# Mutating a minibinder against a HicB family antitoxin

The target is a type II toxin-antitoxin system HicB family antitoxin from Pseudomonadota.

Target sequence: MNNTMSYKSYTASMSFDAEDKIIVGRVLDIDDIISFHGESVTEFETNFRMVVDDYISACEKLGAAPEKPASGKLMLRVAPNVHAAALKAAARSGVSLNKWAEQALSAASRKASGQKQTRGQAGTP

Starting binder sequence: DEIITFLYILLRLFAKIAKSYKEFRYINKARRILINPDENDGEFSEEDIKIIKEVIKYFLKLEKQ

This is the structural model for those sequences.
């Protein structure tokens, strides 16, 4: 059952609190803890959009990229020859395809995020 | 600017110990004040400063308990 709402690629849970008669929400799958509420669906949606916009603005002021939600689950469709090559590479490394793919994605992500230029080798060991 | 960054990080830590929607309402209000200085950053109203101080005092008391 998915009682969730989405805005700007962020998803928030929705839970009705019958005692306080409010709808409580929490932005999912990010490390920062962002919770909010509304006394109506309209107020809840308004507050959700506001906390997401505020989060993005805060990240900009802090010089940091906003986190995008990530569940850790990934489904890929790849060419059959790419799939076969990955299976062979995982077998040669003695790991499952899933673990091999995670290592490859991790390595590619590190390259993309800022270590792609070391022609001078100025001070990094 | 560095003070605002520190306060925002502190509010992030307070969010980890908050338990009720009322506590999150206080945190969200303080967060909004920190990211929306009047057009000219660095100037907070007396009421805004009071709110930020009250939120900090509240959560520091929770930590001591």
């Amino acid at each position: 059952m998915n009682n969730t709402m989405s805005y700007k690629s962020y998803t928030a849970s929705m839970s009705f609190d019958a005692e306080d008669k409010i709808i409580v929400g929490r932005v999912l799958d990010i490390d920062d803890i962002i919770s909010f509420h509304g006394e109506s669906v309209t107020e809840f949606e308004t507050n959700f959009r506001m906390v997401v916009d505020d989060y993005i603005s805060a990240c900009e002021k802090l010089g940091a990229a906003p986190e995008k939600p990530a569940s850790g689950k990934l489904m890929l469709r790849v060419a059959p020859n790419v799939h076969a090559a990955a299976l062979k590479a995982a077998a040669r490394s003695g790991v499952s395809l899933n673990k091999w793919a995670e290592q490859a994605l991790s390595a590619a992500s590190r390259k993309a995020s800022g270590q792609k230029q070391t022609r001078g080798q100025a001070g990094t060991p | 600017d560095e003070i605002i960054t520190f306060l925002y990080i502190l509010l992030r830590l307070f969010a980890k110990i908050a338990k009720s929607y009322k506590e999150f309402r206080y945190i969200n209000k303080a967060r909004r004040i920190l990211i929306n200085p009047d057009e000219n950053d660095g100037e907070f109203s007396e009421e805004d400063i009071k709110i930020i101080k009250e939120v900090i005092k509240y959560f520091l008391k929770l930590e001591k308990q």

All structures and binding effects here are computed, and only experiments could confirm them.

## T5I/Y21P/R25Y

The mutant T5I/Y21P/R25Y is predicted to be neutral. In the binder's first helix, Ile5 packs against target Leu62 just as threonine does. In the second, Pro21 keeps the tyrosine's contacts with target Ile22 and His37 but loses Asp20, while Tyr25 only grazes His37, against which the arginine rests. These losses may be minor or offset by the more hydrophobic Ile5. The starting design remains the current lead.

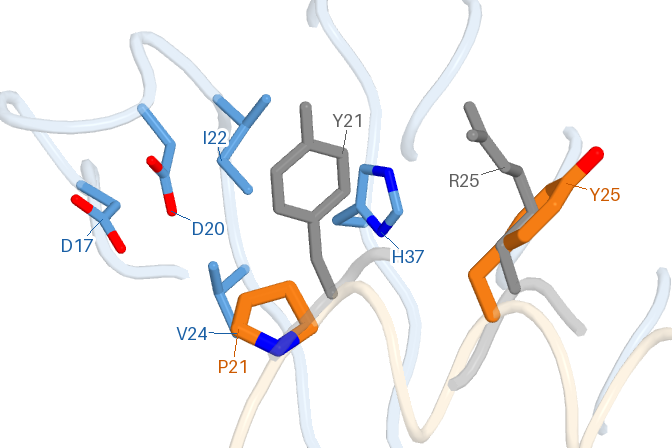
Y21P and R25Y near target Asp20, Ile22 and His37, with old side chains in gray, new ones in orange and target residues in blue. Dashes in these pictures mark polar contacts in a single prediction; the discussion ignores those that don't recur across predictions.

## Y8F/R12E/K16E

Y8F/R12E/K16E is predicted to be strongly deleterious, and no reliable binding mode emerges. In the current lead's first helix, Tyr8 lies against target Ala58 and Leu62, Arg12 forms a salt bridge with target Asp32, and Lys16 leans on target Ile33. Phenylalanine removes only a hydroxyl, whereas both glutamates reverse a charge. Repulsion from Asp32 is a plausible cause.

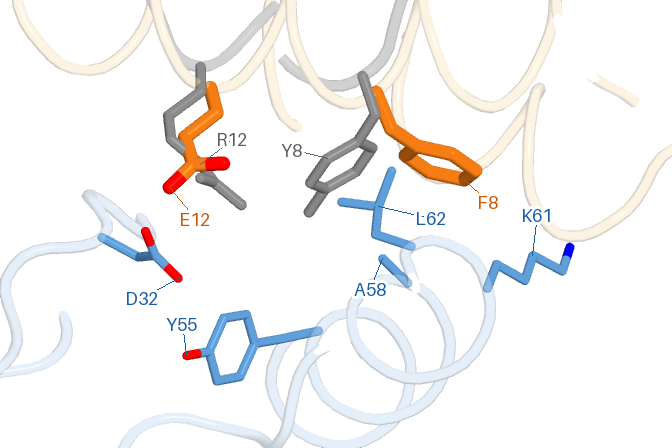
Y8F and R12E beside target Asp32, Ala58 and Leu62.

## T5F/A15F/R31F

With T5F/A15F/R31F, the modelled interface deteriorates sharply, leaving the binder's placement uncertain. The current lead's small Thr5 and Ala15 touch target Leu62 and Ile33, respectively, and aromatic rings may crowd these spots. Phenylalanine also cannot reproduce the salt bridge from binder Arg31 to target Asp32, or a side-chain hydrogen bond to the Ile33 backbone.

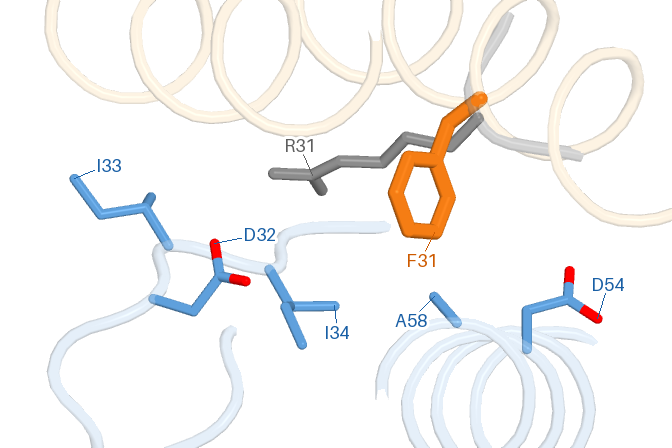
R31F, overlaid on the earlier pose, near target Asp32, Ile33 and Asp54.

## D1N/F24R/I35V

D1N/F24R/I35V is computed to be highly unfavorable, with no dependable docking. Binder Asp1 hardly reaches target Lys61, so the other mutations are likelier causes. Arginine puts a charge where Phe24 covers target Ile33 and Ser35. Valine shortens Ile35, which sits at the end of the binder's second helix against target Asp54, Ala58 and Lys61.

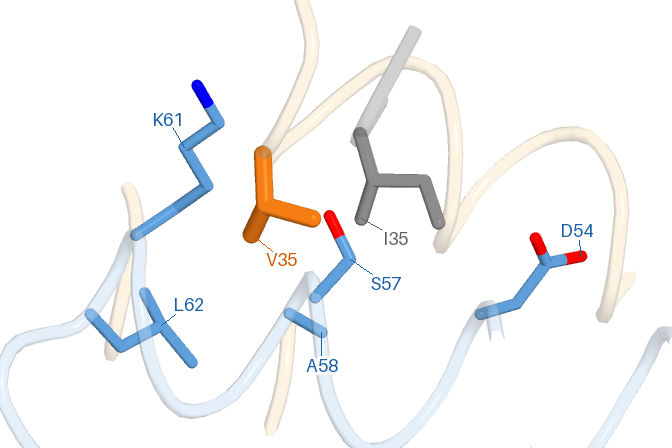
I35V facing target Asp54, Ala58 and Lys61.

## F24L/R25Q/R32A

The combination F24L/R25Q/R32A is predicted to weaken binding greatly, and its complex cannot be modelled with confidence. All three mutations shrink side chains on the binder's second helix. Leucine offers target Ile33 and Ser35 less surface than Phe24, and glutamine replaces the arginine lying on target His37. Alanine can supply neither Arg32's packing against target Met50 and Asp54 nor its salt bridge to Asp54.

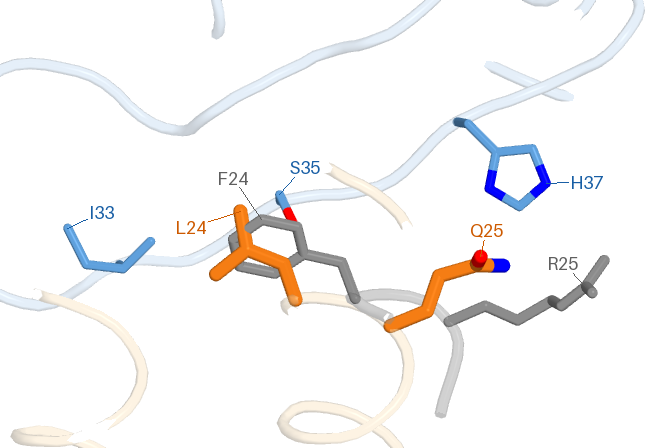
F24L and R25Q alongside target Ile33, Ser35 and His37.

## R32L/I35V/P37V

R32L/I35V/P37V is predicted to be very damaging, and the binder finds no convincing position. Leucine at binder position 32 could suit target Met50, but it offers no polar partner to Asp54. Trimming Ile35 may loosen packing on the same target helix. The binder's loop residue Pro37 only brushes target Lys61, although replacing it could make the loop more flexible.

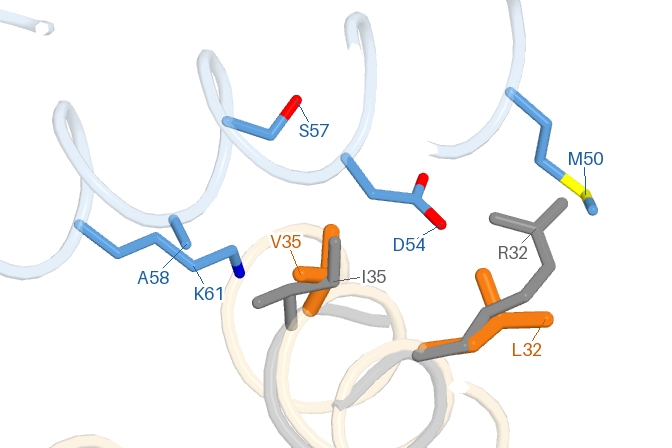
I35V and R32L, overlaid on the earlier pose, near target Met50, Asp54 and Lys61.

## A15V/F24E/R32G

For A15V/F24E/R32G, the computed effect is severely unfavorable, with no trustworthy arrangement of the chains. Valine adds bulk where binder Ala15 meets target Ile33, and glutamate brings a charge to the same hydrophobic residue in place of Phe24. Glycine removes the side chain that pairs with target Asp54 and tends to destabilize helices, so both contacts and folding may suffer.

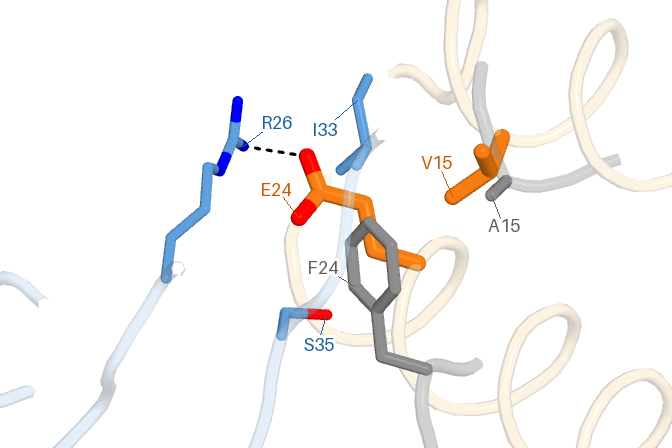
F24E and A15V around target Ile33 and Ser35.

## A15G/N28H/R31K

The modelled interface deteriorates badly with A15G/N28H/R31K, and the binding mode becomes unclear. In the current lead, Asn28 and Arg31 hydrogen-bond to the backbone of target Ser35 and Ile33, respectively. Such bonds depend on reach and angle, which histidine and lysine may not match, even though lysine keeps the charge. Glycine also removes the methyl group with which binder Ala15 touches Ile33.

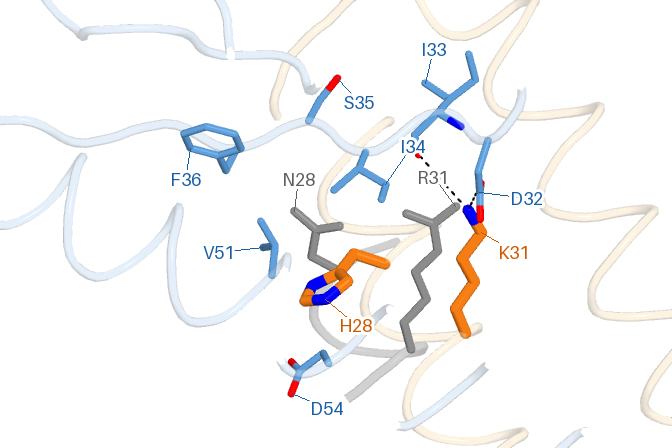
N28H and R31K near target Asp32, Ile33 and Ser35.

## R12Y/K16V/R32Q

R12Y/K16V/R32Q is predicted to be highly deleterious and yields no credible complex. It removes the charges behind the salt bridges from binder Arg12 to target Asp32 and from binder Arg32 to target Asp54, and shortens the lysine resting on target Ile33. Glutamine can still donate hydrogen bonds, but that capacity appears insufficient in this combination.

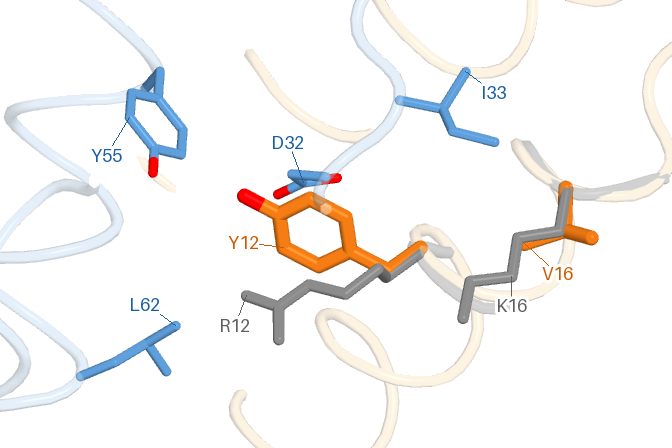
R12Y and K16V, overlaid on the earlier pose, beside target Asp32 and Ile33.

## F24M/N28Q/R31H

Binding is predicted to weaken substantially with F24M/N28Q/R31H, whose docking is unresolved. Flexible methionine replaces the flat ring lying on target Ile33 and Ser35. Glutamine keeps Asn28's amide but adds a carbon, perhaps overshooting the Ser35 backbone. Histidine is shorter than Arg31 and mostly uncharged, making it a poor salt-bridge partner for target Asp32.

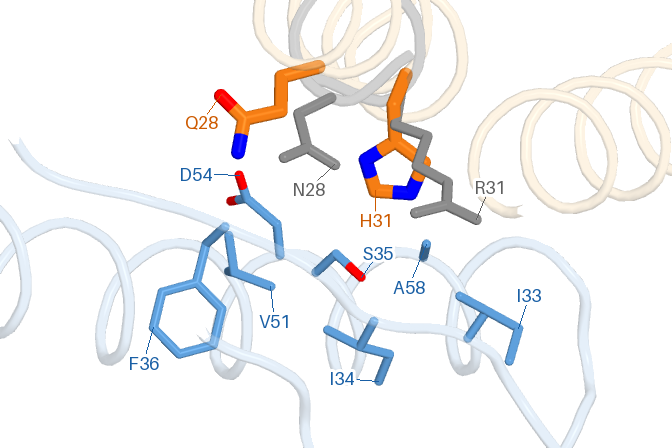
N28Q and R31H near target Ile33, Ser35 and Val51.

## R31Q/R32L/I35M

R31Q/R32L/I35M is computed to be strongly unfavorable, without a well-defined bound position. Neutral residues replace the binder arginines that pair with target Asp32 and Asp54. Methionine preserves the hydrophobic character of Ile35, but its unbranched chain may fit differently against target Ala58 and Lys61. The three effects cannot be separated.

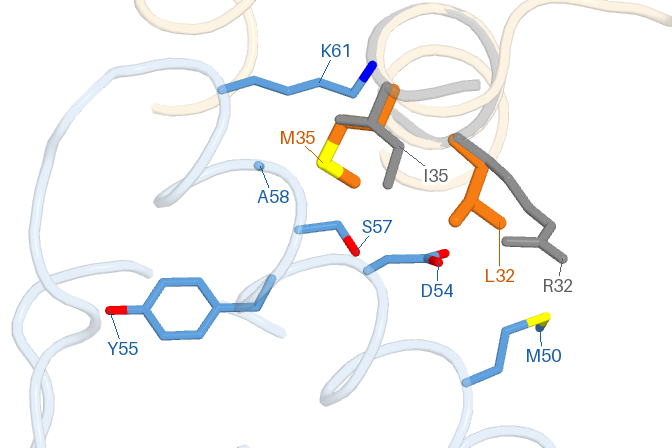
I35M and R32L, overlaid on the earlier pose, facing target Met50, Asp54 and Ala58.

## A15V/Y21F/I35V

The mutant A15V/Y21F/I35V is predicted to be severely damaging, and its orientation on the target is uncertain. The changes are chemically modest: extra bulk beside target Ile33, one hydroxyl fewer near Asp20, Ile22 and His37, and a shorter side chain against Ala58. The contacts do not explain so large an effect, though every mutant containing I35V has fared poorly.

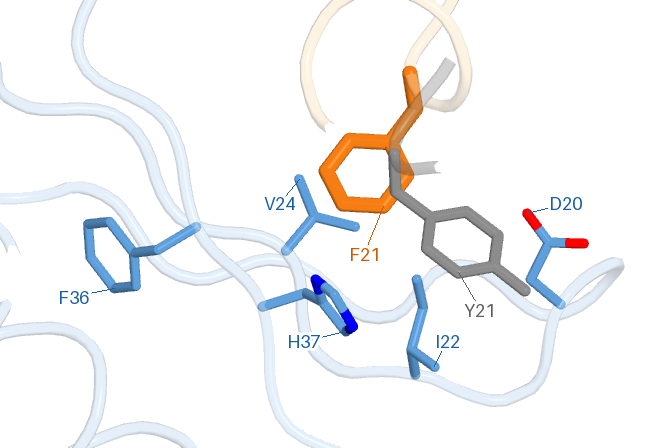
Y21F beside target Asp20, Ile22 and His37.

## Y8H/Y21D/P37G

Y8H/Y21D/P37G is predicted to be markedly deleterious, again without a reliable model of the complex. Histidine offers a more polar surface than Tyr8 to target Ala58 and Leu62, and glycine may loosen the binder's loop. Since the Pro21 mutant was tolerated, losing the ring at position 21 seems a weaker explanation than placing a negative charge near target Asp20.

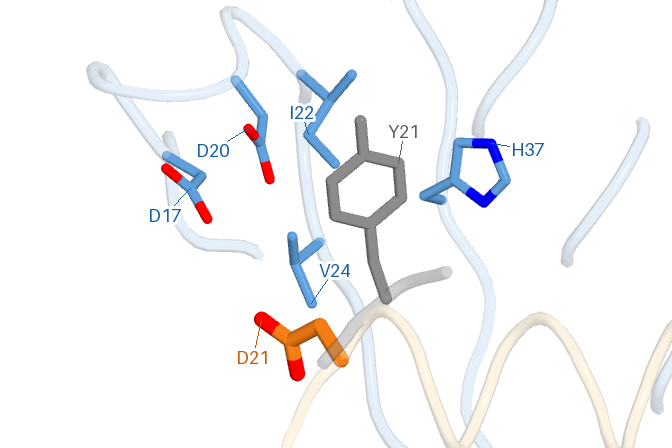
Y21D near target Asp20, Ile22 and His37.

## R32H/E39D/E63A

R32H/E39D/E63A is predicted to be beneficial. Binder His32 keeps the arginine's packing on target Met50 and Asp54, and exchanges the salt bridge for a hydrogen bond to Asp54. Nearby, binder Asn36 gains a hydrogen bond to Asp54, while Ile35 trades its contact with Asp54 for one with target Ser57.

A compact polar ring may suit this site by combining packing with hydrogen bonding, which alanine, glycine and leucine cannot do and flexible glutamine may do less well. Binder positions 39 and 63 make no lasting target contact before or after, but indirect contributions remain possible. This mutant becomes the current lead.

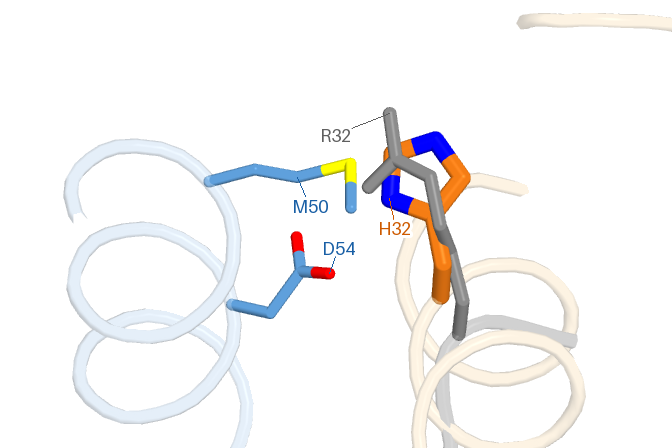
R32H against target Met50 and Asp54.

## T5V/Y8L/R25A

The modelled interface improves with T5V/Y8L/R25A. Binder Val5 keeps the contact with target Leu62, with a methyl in place of threonine's hydroxyl. Leu8 retains target Ala58 and Leu62 and adds Lys61, and binder Ile9 now reaches Leu62 too. Aliphatic side chains may nest more closely against this target helix than rings do.

Ala25 scarcely touches target His37, suggesting that the arginine's contact is dispensable. Binder Arg12 stops packing on target Asp32, while Arg31 loses its hydrogen bond to the Ile33 backbone and settles against Asp54. All three mutations are carried forward into the current lead.

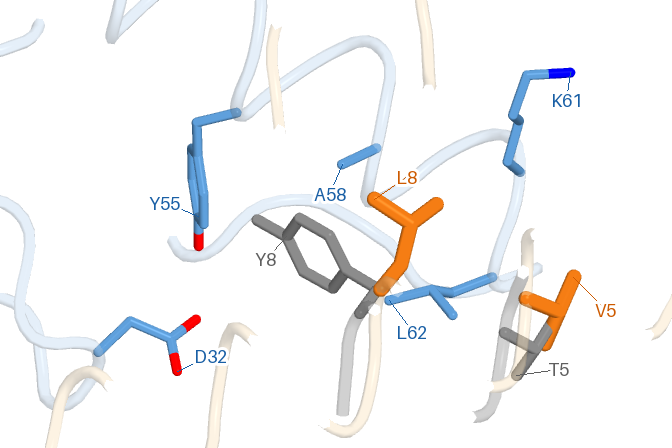
Y8L and T5V beside target Ala58, Lys61 and Leu62.

## V5I/A15V/N28M

V5I/A15V/N28M is predicted to weaken binding. Binder Ile5 still packs on target Leu62, and Val15 rests against target Ile33, which alanine only skims in the current lead. Met28 keeps Asn28's contact with target Val51 but loses the hydrogen bond to the Ser35 backbone. Binder Arg31 moves off Asp54 to pack on target Tyr55 and hydrogen-bond to the Val51 backbone.

The lost bond to Ser35 may outweigh the added packing, in keeping with the poor results of mutants containing His28 or Gln28. The current lead stays unchanged.

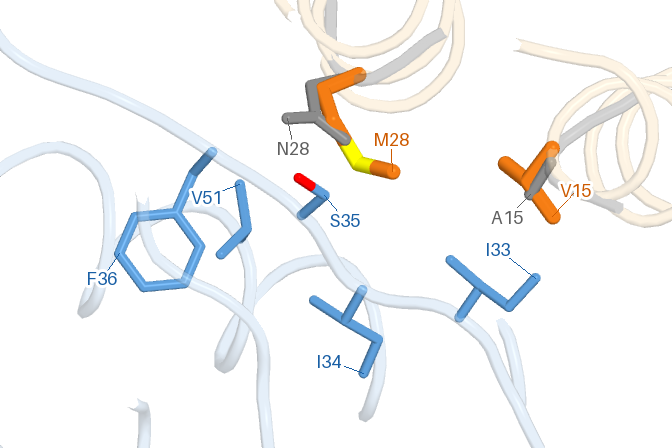
N28M and A15V near target Ile33, Ser35 and Val51.

## The final design

The best design carries T5V/Y8L/R25A/R32H/E39D/E63A. It is predicted to bind far better than the starting design, and its interface is modelled with confidence.

Final binder sequence: DEIIVFLLILLRLFAKIAKSYKEFAYINKARHILINPDDNDGEFSEEDIKIIKEVIKYFLKLAKQ

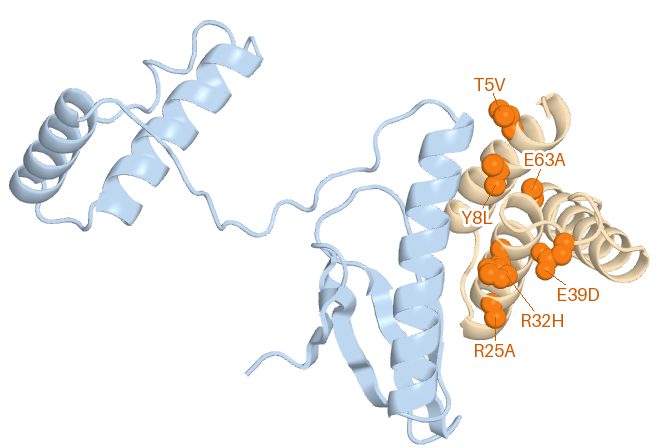
The whole final complex, with the target in pale blue, the binder in pale orange and side chains that differ from the start as orange spheres.

## What this target wants from a binder

Along the target's helix, the predictions favor aliphatic side chains: binder Val5, Leu8 and Ile9 around Leu62, and Ile35 against Ser57, Ala58 and Lys61. Target Asp54 appears to want hydrogen-bonding partners, supplied by binder His32 and Asn36, with Arg31 packed alongside and His32 also covering Met50.

On the target's strands and neighboring loops, the favored design uses Asn28 to hydrogen-bond to the Ser35 backbone, aromatic Phe24 to cover Ile33 and Ser35, and Lys16 to pack on Ile33. Binder Tyr21 contacts Asp20, Ile22 and His37, though proline is tolerated there in one combination. Position 25 can be small.

The predictions argue against acidic residues near target Asp20 and Asp32, charges at binder position 24, tiny or purely hydrophobic residues at 32, and replacement of Asn28, Arg31 or Ile35. Because every mutant combines three mutations, these preferences are inferences from groups of changes rather than isolated effects.